# Tuning a minibinder against a Pedobacter sigma factor

The starting design is a 64-residue, three-helix minibinder that lays its second helix against an RNA polymerase sigma factor from Pedobacter. All structures and binding effects here are computed predictions, with none measured in a laboratory.

Target sequence: MTTDQFNLQVYAHASALKSYAYKFTNNLDDADDLVQDTMMKAIRYYDKFEQGTNFKGWLFVIMKNTFINNYRKTVKVQAVVSQEEEISSSQLMSSSTRNQAEGAFAMADIKKALDKLPTAYSVPFIRYVEGYKYEEIAAELSIPLGTVKTRIHQARELLKKQLQVYKQKFN

Starting binder: MEKTFEEYKKMVYAVLDILDEDNPEEKLDILIFMYLAYKALKELGFDEKDIKEFIDEAYSRYLN

A model of the two together, with the target as the first chain:
């Protein structure tokens, strides 16, 4: 799909975008403004995706996947995705929790919770948070679509139990 | 040309808005994305104090 073909498909489904935007704004004029901004971002991120580096590409891919997936419910827009894999050559992170004194949560606790999950659950869940569709995850992992949905649900439930101590608004 | 920290913050907020709209009752997805964004910003070499301030601000905005 060329950039022009992608742009035409995005604009062709502006009504669906407006319905989403209205959920945020409760105002039709504000919804129109949000749709215009969202379309500009989708088009702009499509162009920049082809120039990304490993990490720049990662954030761009997430944003592109997330924006495009919001427009795809009834639409046959297929973004061509060229990925730079995230390359994490250095480990980061140390745990340093109680000395923090503040911060609403500690990144080390999130890391520990994710590390406790079997990869069969954490991998599909992280892909979903990164904006990939269920069908894309199922294809990548060679598992049924229903299994992807179940594993994502179970990953959430396990993580919620491990993260309750943060007094989160996990309703 | 490399993006500034402010440009990356705008990108992260845009994704957070979409995650919050898609499933407003699943705040865990937002929390996990904030963790992924934190890691990515550190790998890019931005200052950890600035990243923590940003993530704490986002937490207050989206998770109360």
């Amino acid at each position: 799909m060329t950039t022009d073909q992608f742009n035409l498909q995005v604009y062709a489904h502006a009504s669906a975008l407006k319905s989403y935007a209205y959920k945020f704004t409760n105002n039709l004029d504000d919804a129109d403004d949000l749709v215009q901004d969202t379309m500009m971002k989708a088009i702009r991120y499509y162009d920049k995706f082809e120039q990304g580096t490993n990490f720049k590409g990662w954030l761009f891919v997430i944003m592109k996947n997330t924006f495009i997936n919001n427009y795809r419910k009834t639409v046959k827009v297929q973004a061509v995705v060229s990925q730079e894999e995230e390359i994490s050559s250095s480990q980061l992170m140390s745990s340093s929790t109680r000395n923090q004194a503040e911060g609403a949560f500690a990144m080390a606790d999130i890391k520990k919770a994710l590390d406790k999950l079997p990869t069969a659950y954490s991998v599909p869940f992280i892909r979903y948070v990164e904006g990939y569709k269920y069908e894309e995850i199922a294809a990548e992992l060679s598992i049924p679509l229903g299994t992807v949905k179940t594993r994502i649900h179970q990953a959430r439930e396990l993580l919620k139990k491990q993260l309750q101590v943060y007094k989160q608004k996990f309703n | 040309m490399e993006k500034t920290f402010e440009e990356y913050k705008k990108m992260v907020y845009a994704v957070l808005d979409i995650l919050d709209e898609d499933n407003p009752e699943e705040k865990l997805d937002i929390l996990i994305f904030m963790y992924l964004a934190y890691k990515a910003l550190k790998e890019l070499g931005f200052d950890e104090k600035d990243i923590k301030e940003f993530i704490d601000e986002a937490y207050s905005r989206y998770l109360n």

Along helix 2, the binder's L28, L31, I32, F33, Y35 and L36 cover a largely hydrophobic target surface that includes M107, I110, L114, F125, I126 and V129. Nearby, binder residues E26 and D29 form salt bridges with target R156, and helix 3 adds contacts through I55 and Y59. Each mutant is built from the current lead, the best design so far, and compared with it.

## 1. L31→N

With L31→N, the binder likely ranks far below the starting design. The leucine rests against target I110 and F170, while the mutant cannot be placed reliably. A polar amide probably suits this greasy patch poorly.

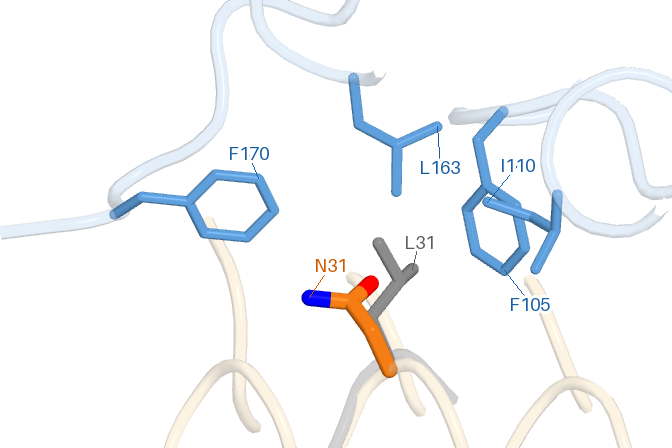
L31→N near target I110 and F170, with the old side chain gray, the new one orange and target residues blue. Each close-up shows one of several predicted models, with close polar atoms joined by dashes; the text goes by what most predictions agree on, which may be fewer bonds.

## 2. F33→P

The F33→P mutant is predicted to lose much of its affinity. The phenylalanine meets target V129, but no dependable complex emerges with proline, which may disrupt helix 2 as well as removing the ring.

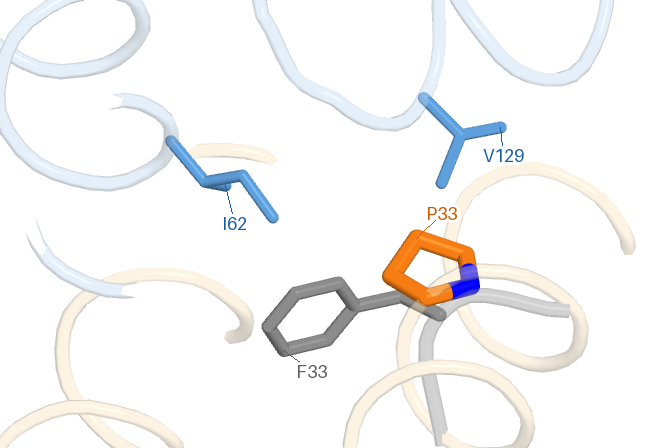
F33→P with target I62 and V129.

## 3. Y8→Q/V15→R/D22→W/D29→W

Here Y8→Q/V15→R/D22→W/D29→W is examined, and predicted binding is diminished. Position 29 trades its salt bridge to target R156 for broader packing, and the binder shifts. R15 hydrogen-bonds to the backbone of target V129, W22 grazes target N65, and Q8 finds no steady partner. The lost charge pair is one possible cause.

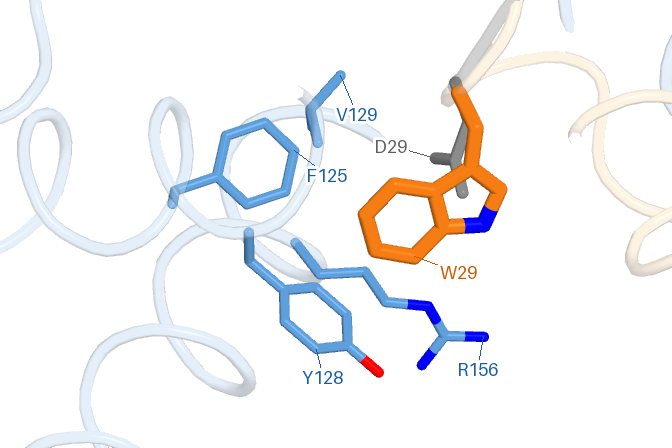
D29→W among target F125, Y128, V129 and R156.

## 4. E21→A/L31→I

With E21→A/L31→I, the binder likely ranks below the current lead. Alanine drops faint contacts with target Y20 and K23. Isoleucine keeps target I110 and F170 and adds F105 as the binder moves, so the contacts offer no clear explanation.

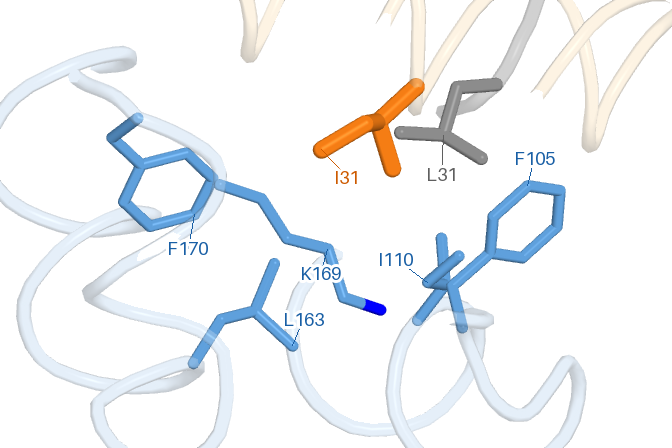
L31→I beside target F105, I110 and F170.

## 5. K52→E

The K52→E mutant is expected to gain affinity and becomes the current lead. On helix 3, lysine only brushes target Q100, whereas glutamate hydrogen-bonds to target S95 and rests against A104.

The binder also resettles, bringing Y8, V15 and I18 of helix 1 against target V75, Y71 and I68, respectively. This wider footprint may matter as much as the hydrogen bond.

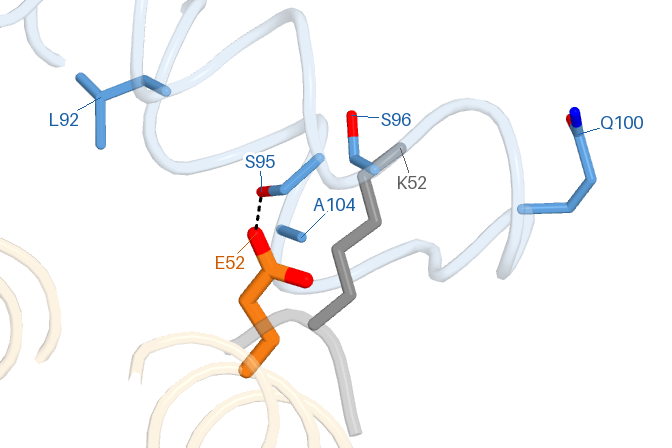
K52→E with target S95, Q100 and A104.

## 6. A14→F/Y35→E

Next comes A14→F/Y35→E, which sharply weakens predicted binding. In the lead, A14 tucks against target F24 and F67, and Y35 spans target M107, I110, K111 and L114. The mutant has no trustworthy docked structure. Crowding at 14 or a buried charge at 35 could be responsible.

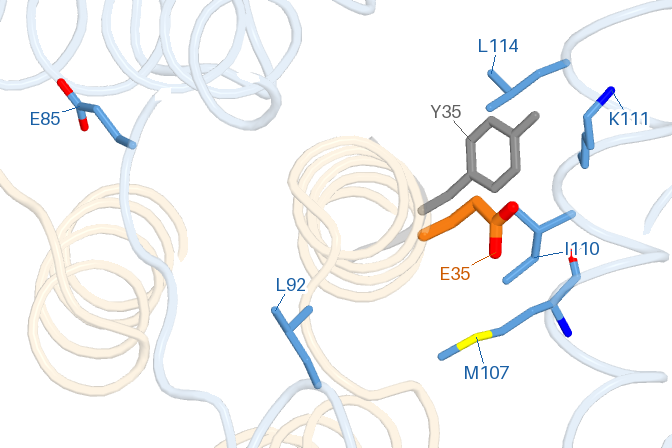
Y35→E among target M107, I110, K111 and L114.

## 7. D29→E/I55→A

With D29→E/I55→A, the binder likely falls far below the current lead. Glutamate keeps the bridge to target R156 but leaves F125, and alanine no longer reaches target M107. Several helix 1 contacts also disappear. The lost packing plausibly outweighs new contacts with target N26 and Y166.

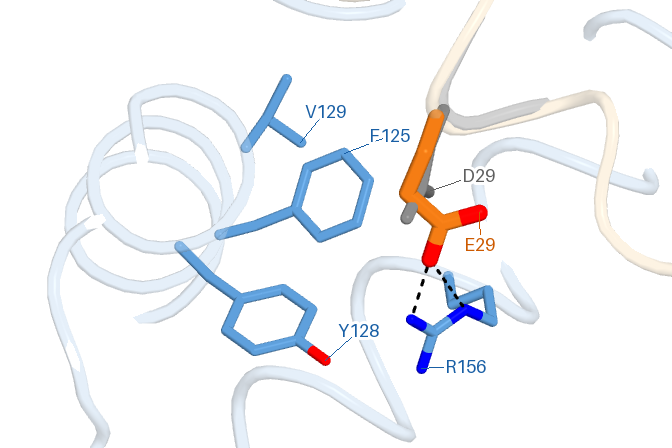
D29→E beside target F125 and R156.

## 8. M11→E

The M11→E mutant is predicted to lose affinity. Methionine lies against target F67 and Y71, while glutamate retains only F67. The binder's V15 and I18 each lose a contact too, suggesting that helix 1 seats better with a nonpolar residue here.

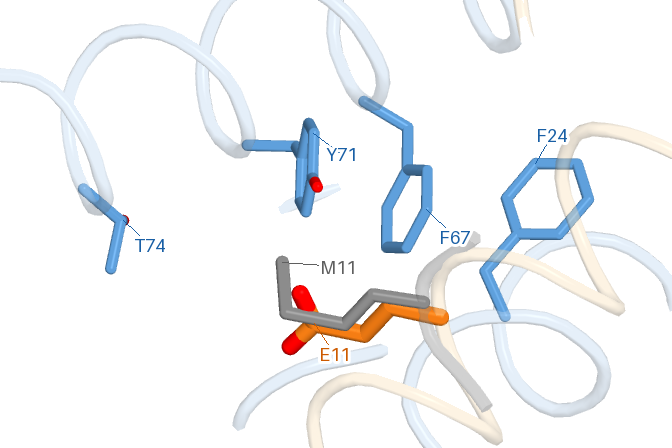
M11→E next to target F67 and Y71.

## 9. Y38→R

Here the mutation is Y38→R, and modelled binding drops steeply. Both side chains touch target M107, but the binder shifts. Its V15, L36 and I55 part from target F67, V129 and G103, respectively, although I32 gains target L114. The ring may help set the binder's orientation.

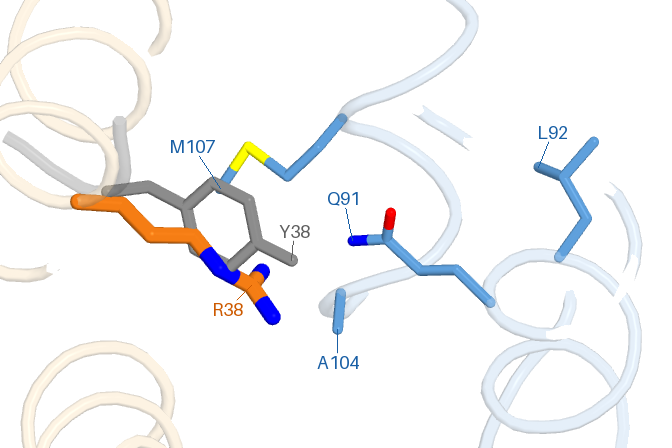
Y38→R near target A104 and M107.

## 10. L36→F/K39→V

With L36→F/K39→V, the binder likely ranks far behind the current lead. Leucine nestles against target I126 and V129, while phenylalanine makes no lasting contact, perhaps because it fits poorly. Position 39 has no steady partner either way, though valine could destabilize the helix.

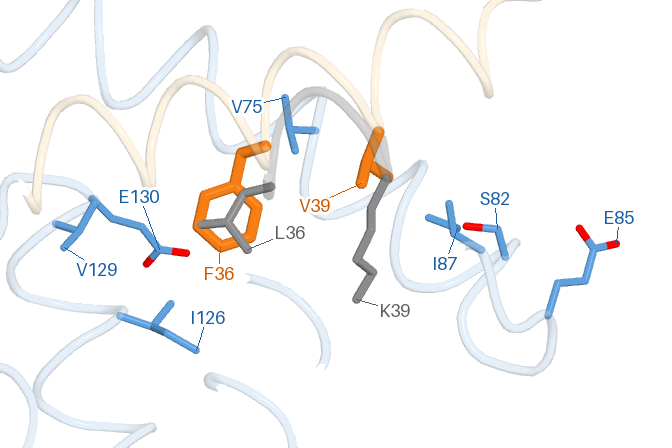
L36→F/K39→V with target I87, I126, V129 and E130.

## 11. Y35→F/K42→Q

The Y35→F/K42→Q mutant is expected to lose affinity. Phenylalanine keeps the tyrosine's packing partners, and glutamine gives up only a glancing contact with target Q91. The contacts leave open whether the missing hydroxyl or the missing charge matters.

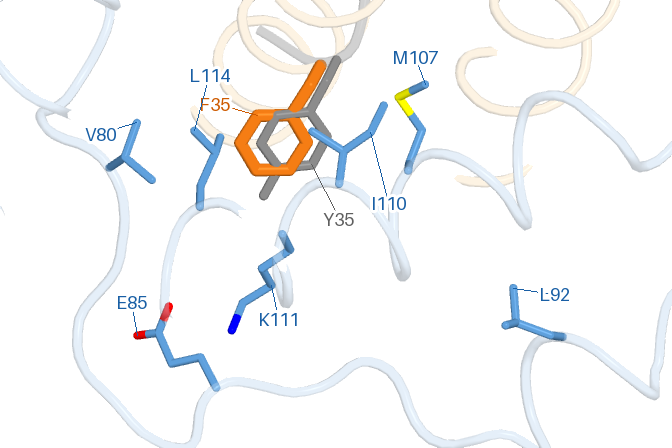
Y35→F among target M107, I110, K111 and L114.

## 12. L36→D

Now L36→D is examined, and computed binding is diminished. Aspartate leaves target I126 and V129 and forms a salt bridge with K76, but sits near the target's negative E130. Lost hydrophobic contact and repulsion probably cost more than the bridge returns.

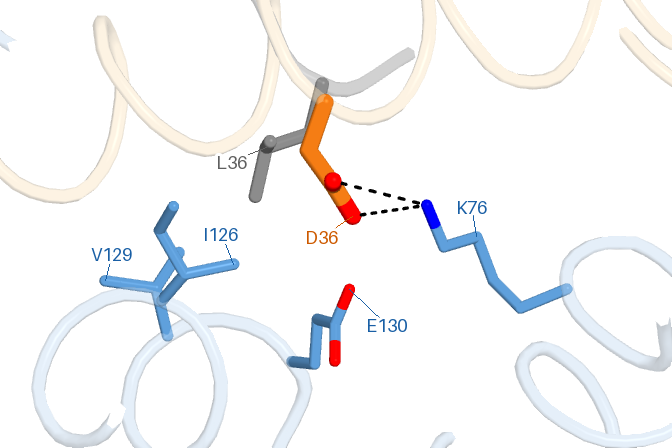
L36→D with target K76, I126, V129 and E130.

## 13. M11→A/F33→D

With M11→A/F33→D, the binder likely lands far below the current lead. Both original residues touch target Y71, with M11 also reaching target F67 and F33 reaching target V129. No reliable arrangement is found for the mutant, plausibly because two helices lose hydrophobic surface at once.

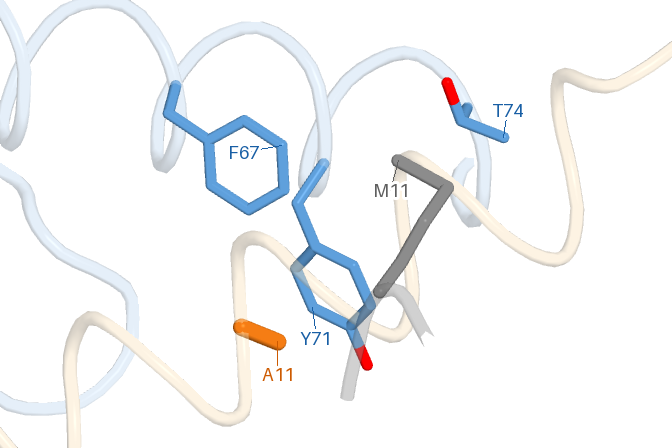
M11→A near target F67, Y71 and T74.

## 14. K39→Q/L63→V

The K39→Q/L63→V mutant is predicted to lose affinity. Position 39 still lacks a steady partner and position 63 still skims target K169, so local contacts explain little. The binder does move, separating V15 from target Y71 and loosening E26's packing against target R156.

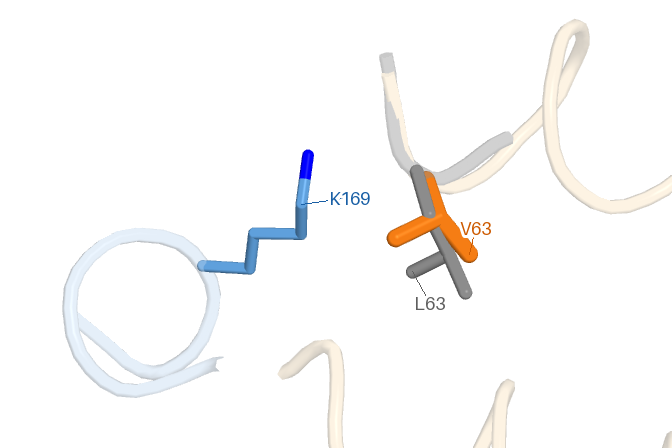
L63→V beside target K169.

## 15. Y8→L/L28→I

Here Y8→L/L28→I is tested. Predicted binding is enhanced, and both mutations carry forward. L8 only grazes target T74 and V75, where tyrosine sat firmly. I28 keeps target R156, L159 and K160 but releases F125.

The benefit may lie elsewhere: the binder's E2 and K3 now engage target Q78, and its I32 reaches target L114. Neither mutation can be credited alone.

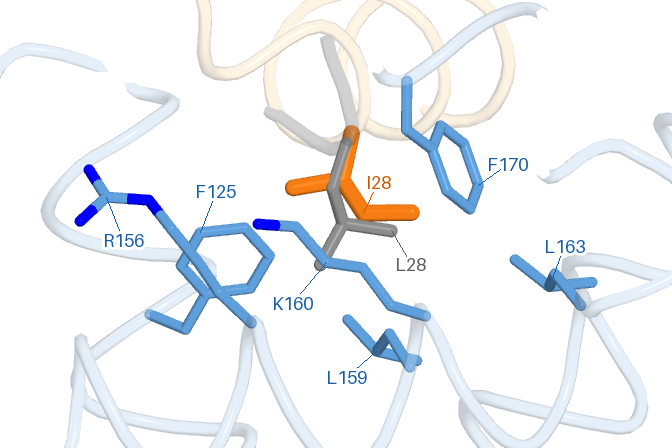
L28→I among target F125, R156, L159 and K160.

## 16. L19→I/D22→E/N23→Q/L44→Q

With L19→I/D22→E/N23→Q/L44→Q, the binder likely ranks above the current lead and replaces it. Where L44 leans on target V75, Q78 and A79, glutamine hydrogen-bonds to Q78 and the V75 backbone. E22 preserves a salt bridge to target K64, while I19 and Q23 make only light contact. The new hydrogen bonds are a plausible cause, though their effect is not isolated.

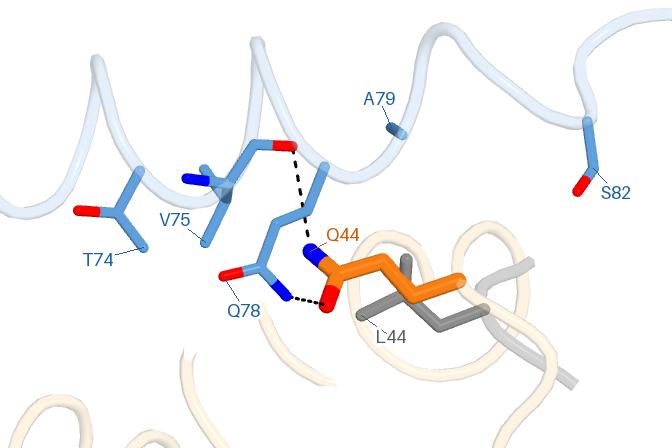
L44→Q with target V75, Q78 and A79.

## 17. Q23→Y

The Q23→Y mutant is expected to lose affinity. This loop glutamine hardly reaches target Y128 and R156, whereas tyrosine lies against Y128 and hydrogen-bonds to it. The added contact does not explain the decline.

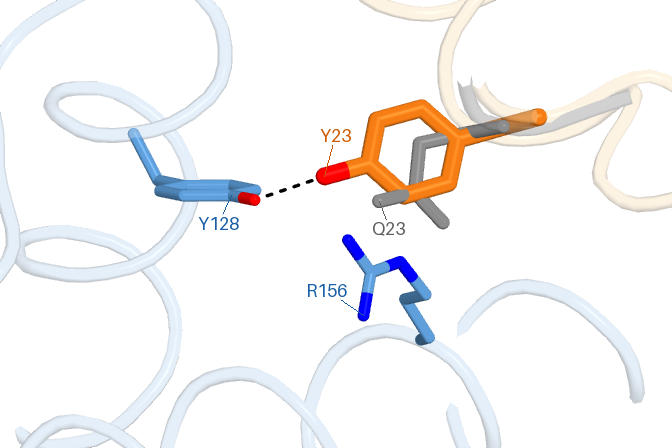
Q23→Y beside target Y128 and R156.

## 18. E22→D/E26→K/L36→E/Y59→V

Here E22→D/E26→K/L36→E/Y59→V is examined, and predicted binding is greatly diminished. D22 loses the salt bridge to target K64, and K26 loses those to target R156 and K160. E36 brings a like charge near target E130, while V59 gives up most of the tyrosine's contact with target E102, G103 and A106. Any of these could contribute.

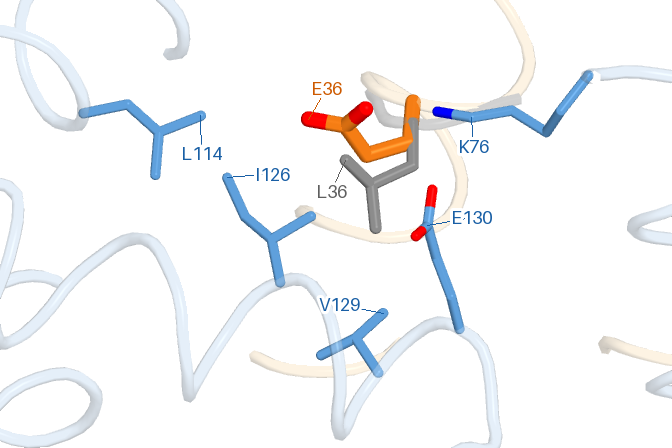
L36→E near target I126, V129 and E130.

## What this target wants

The best design is mutant 16, carrying Y8→L/L19→I/D22→E/N23→Q/L28→I/L44→Q/K52→E. It is predicted to bind far better than the start, with a confidently modelled interface.

Final binder: MEKTFEELKKMVYAVLDIIDEEQPEEKIDILIFMYLAYKALKEQGFDEKDIEEFIDEAYSRYLN

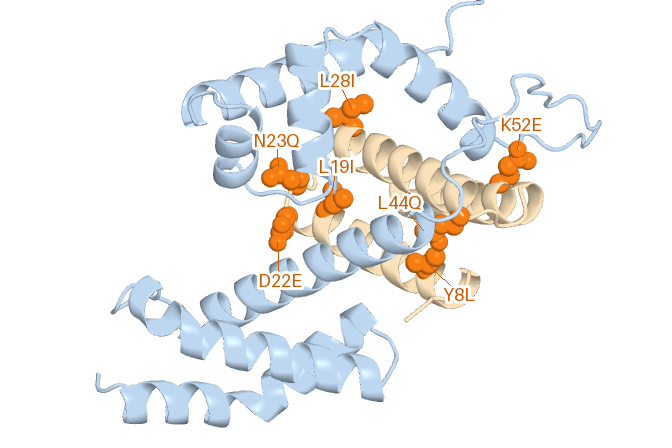
The final complex, with the target pale blue, the binder pale orange and side chains that differ from the start as orange spheres.

The predictions favor a hydrophobic face on binder helix 2: aliphatic residues at 28 and 32, leucines at 31 and 36, phenylalanine at 33, and tyrosines at 35 and 38. On helix 1, nonpolar M11, A14, V15 and I18 cover the target's F24, F67 and Y71, while I55 and Y59 on helix 3 settle around target G103.

Around this core, they favor acidic residues at binder positions 22, 26 and 29, facing target K64, R156 and K160, along with glutamate at 52. Glutamine at 44 appears to suit target Q78.

They disfavor proline in helix 2, polar or charged replacements in the hydrophobic patches, and acids at binder position 36, close to the target's E130.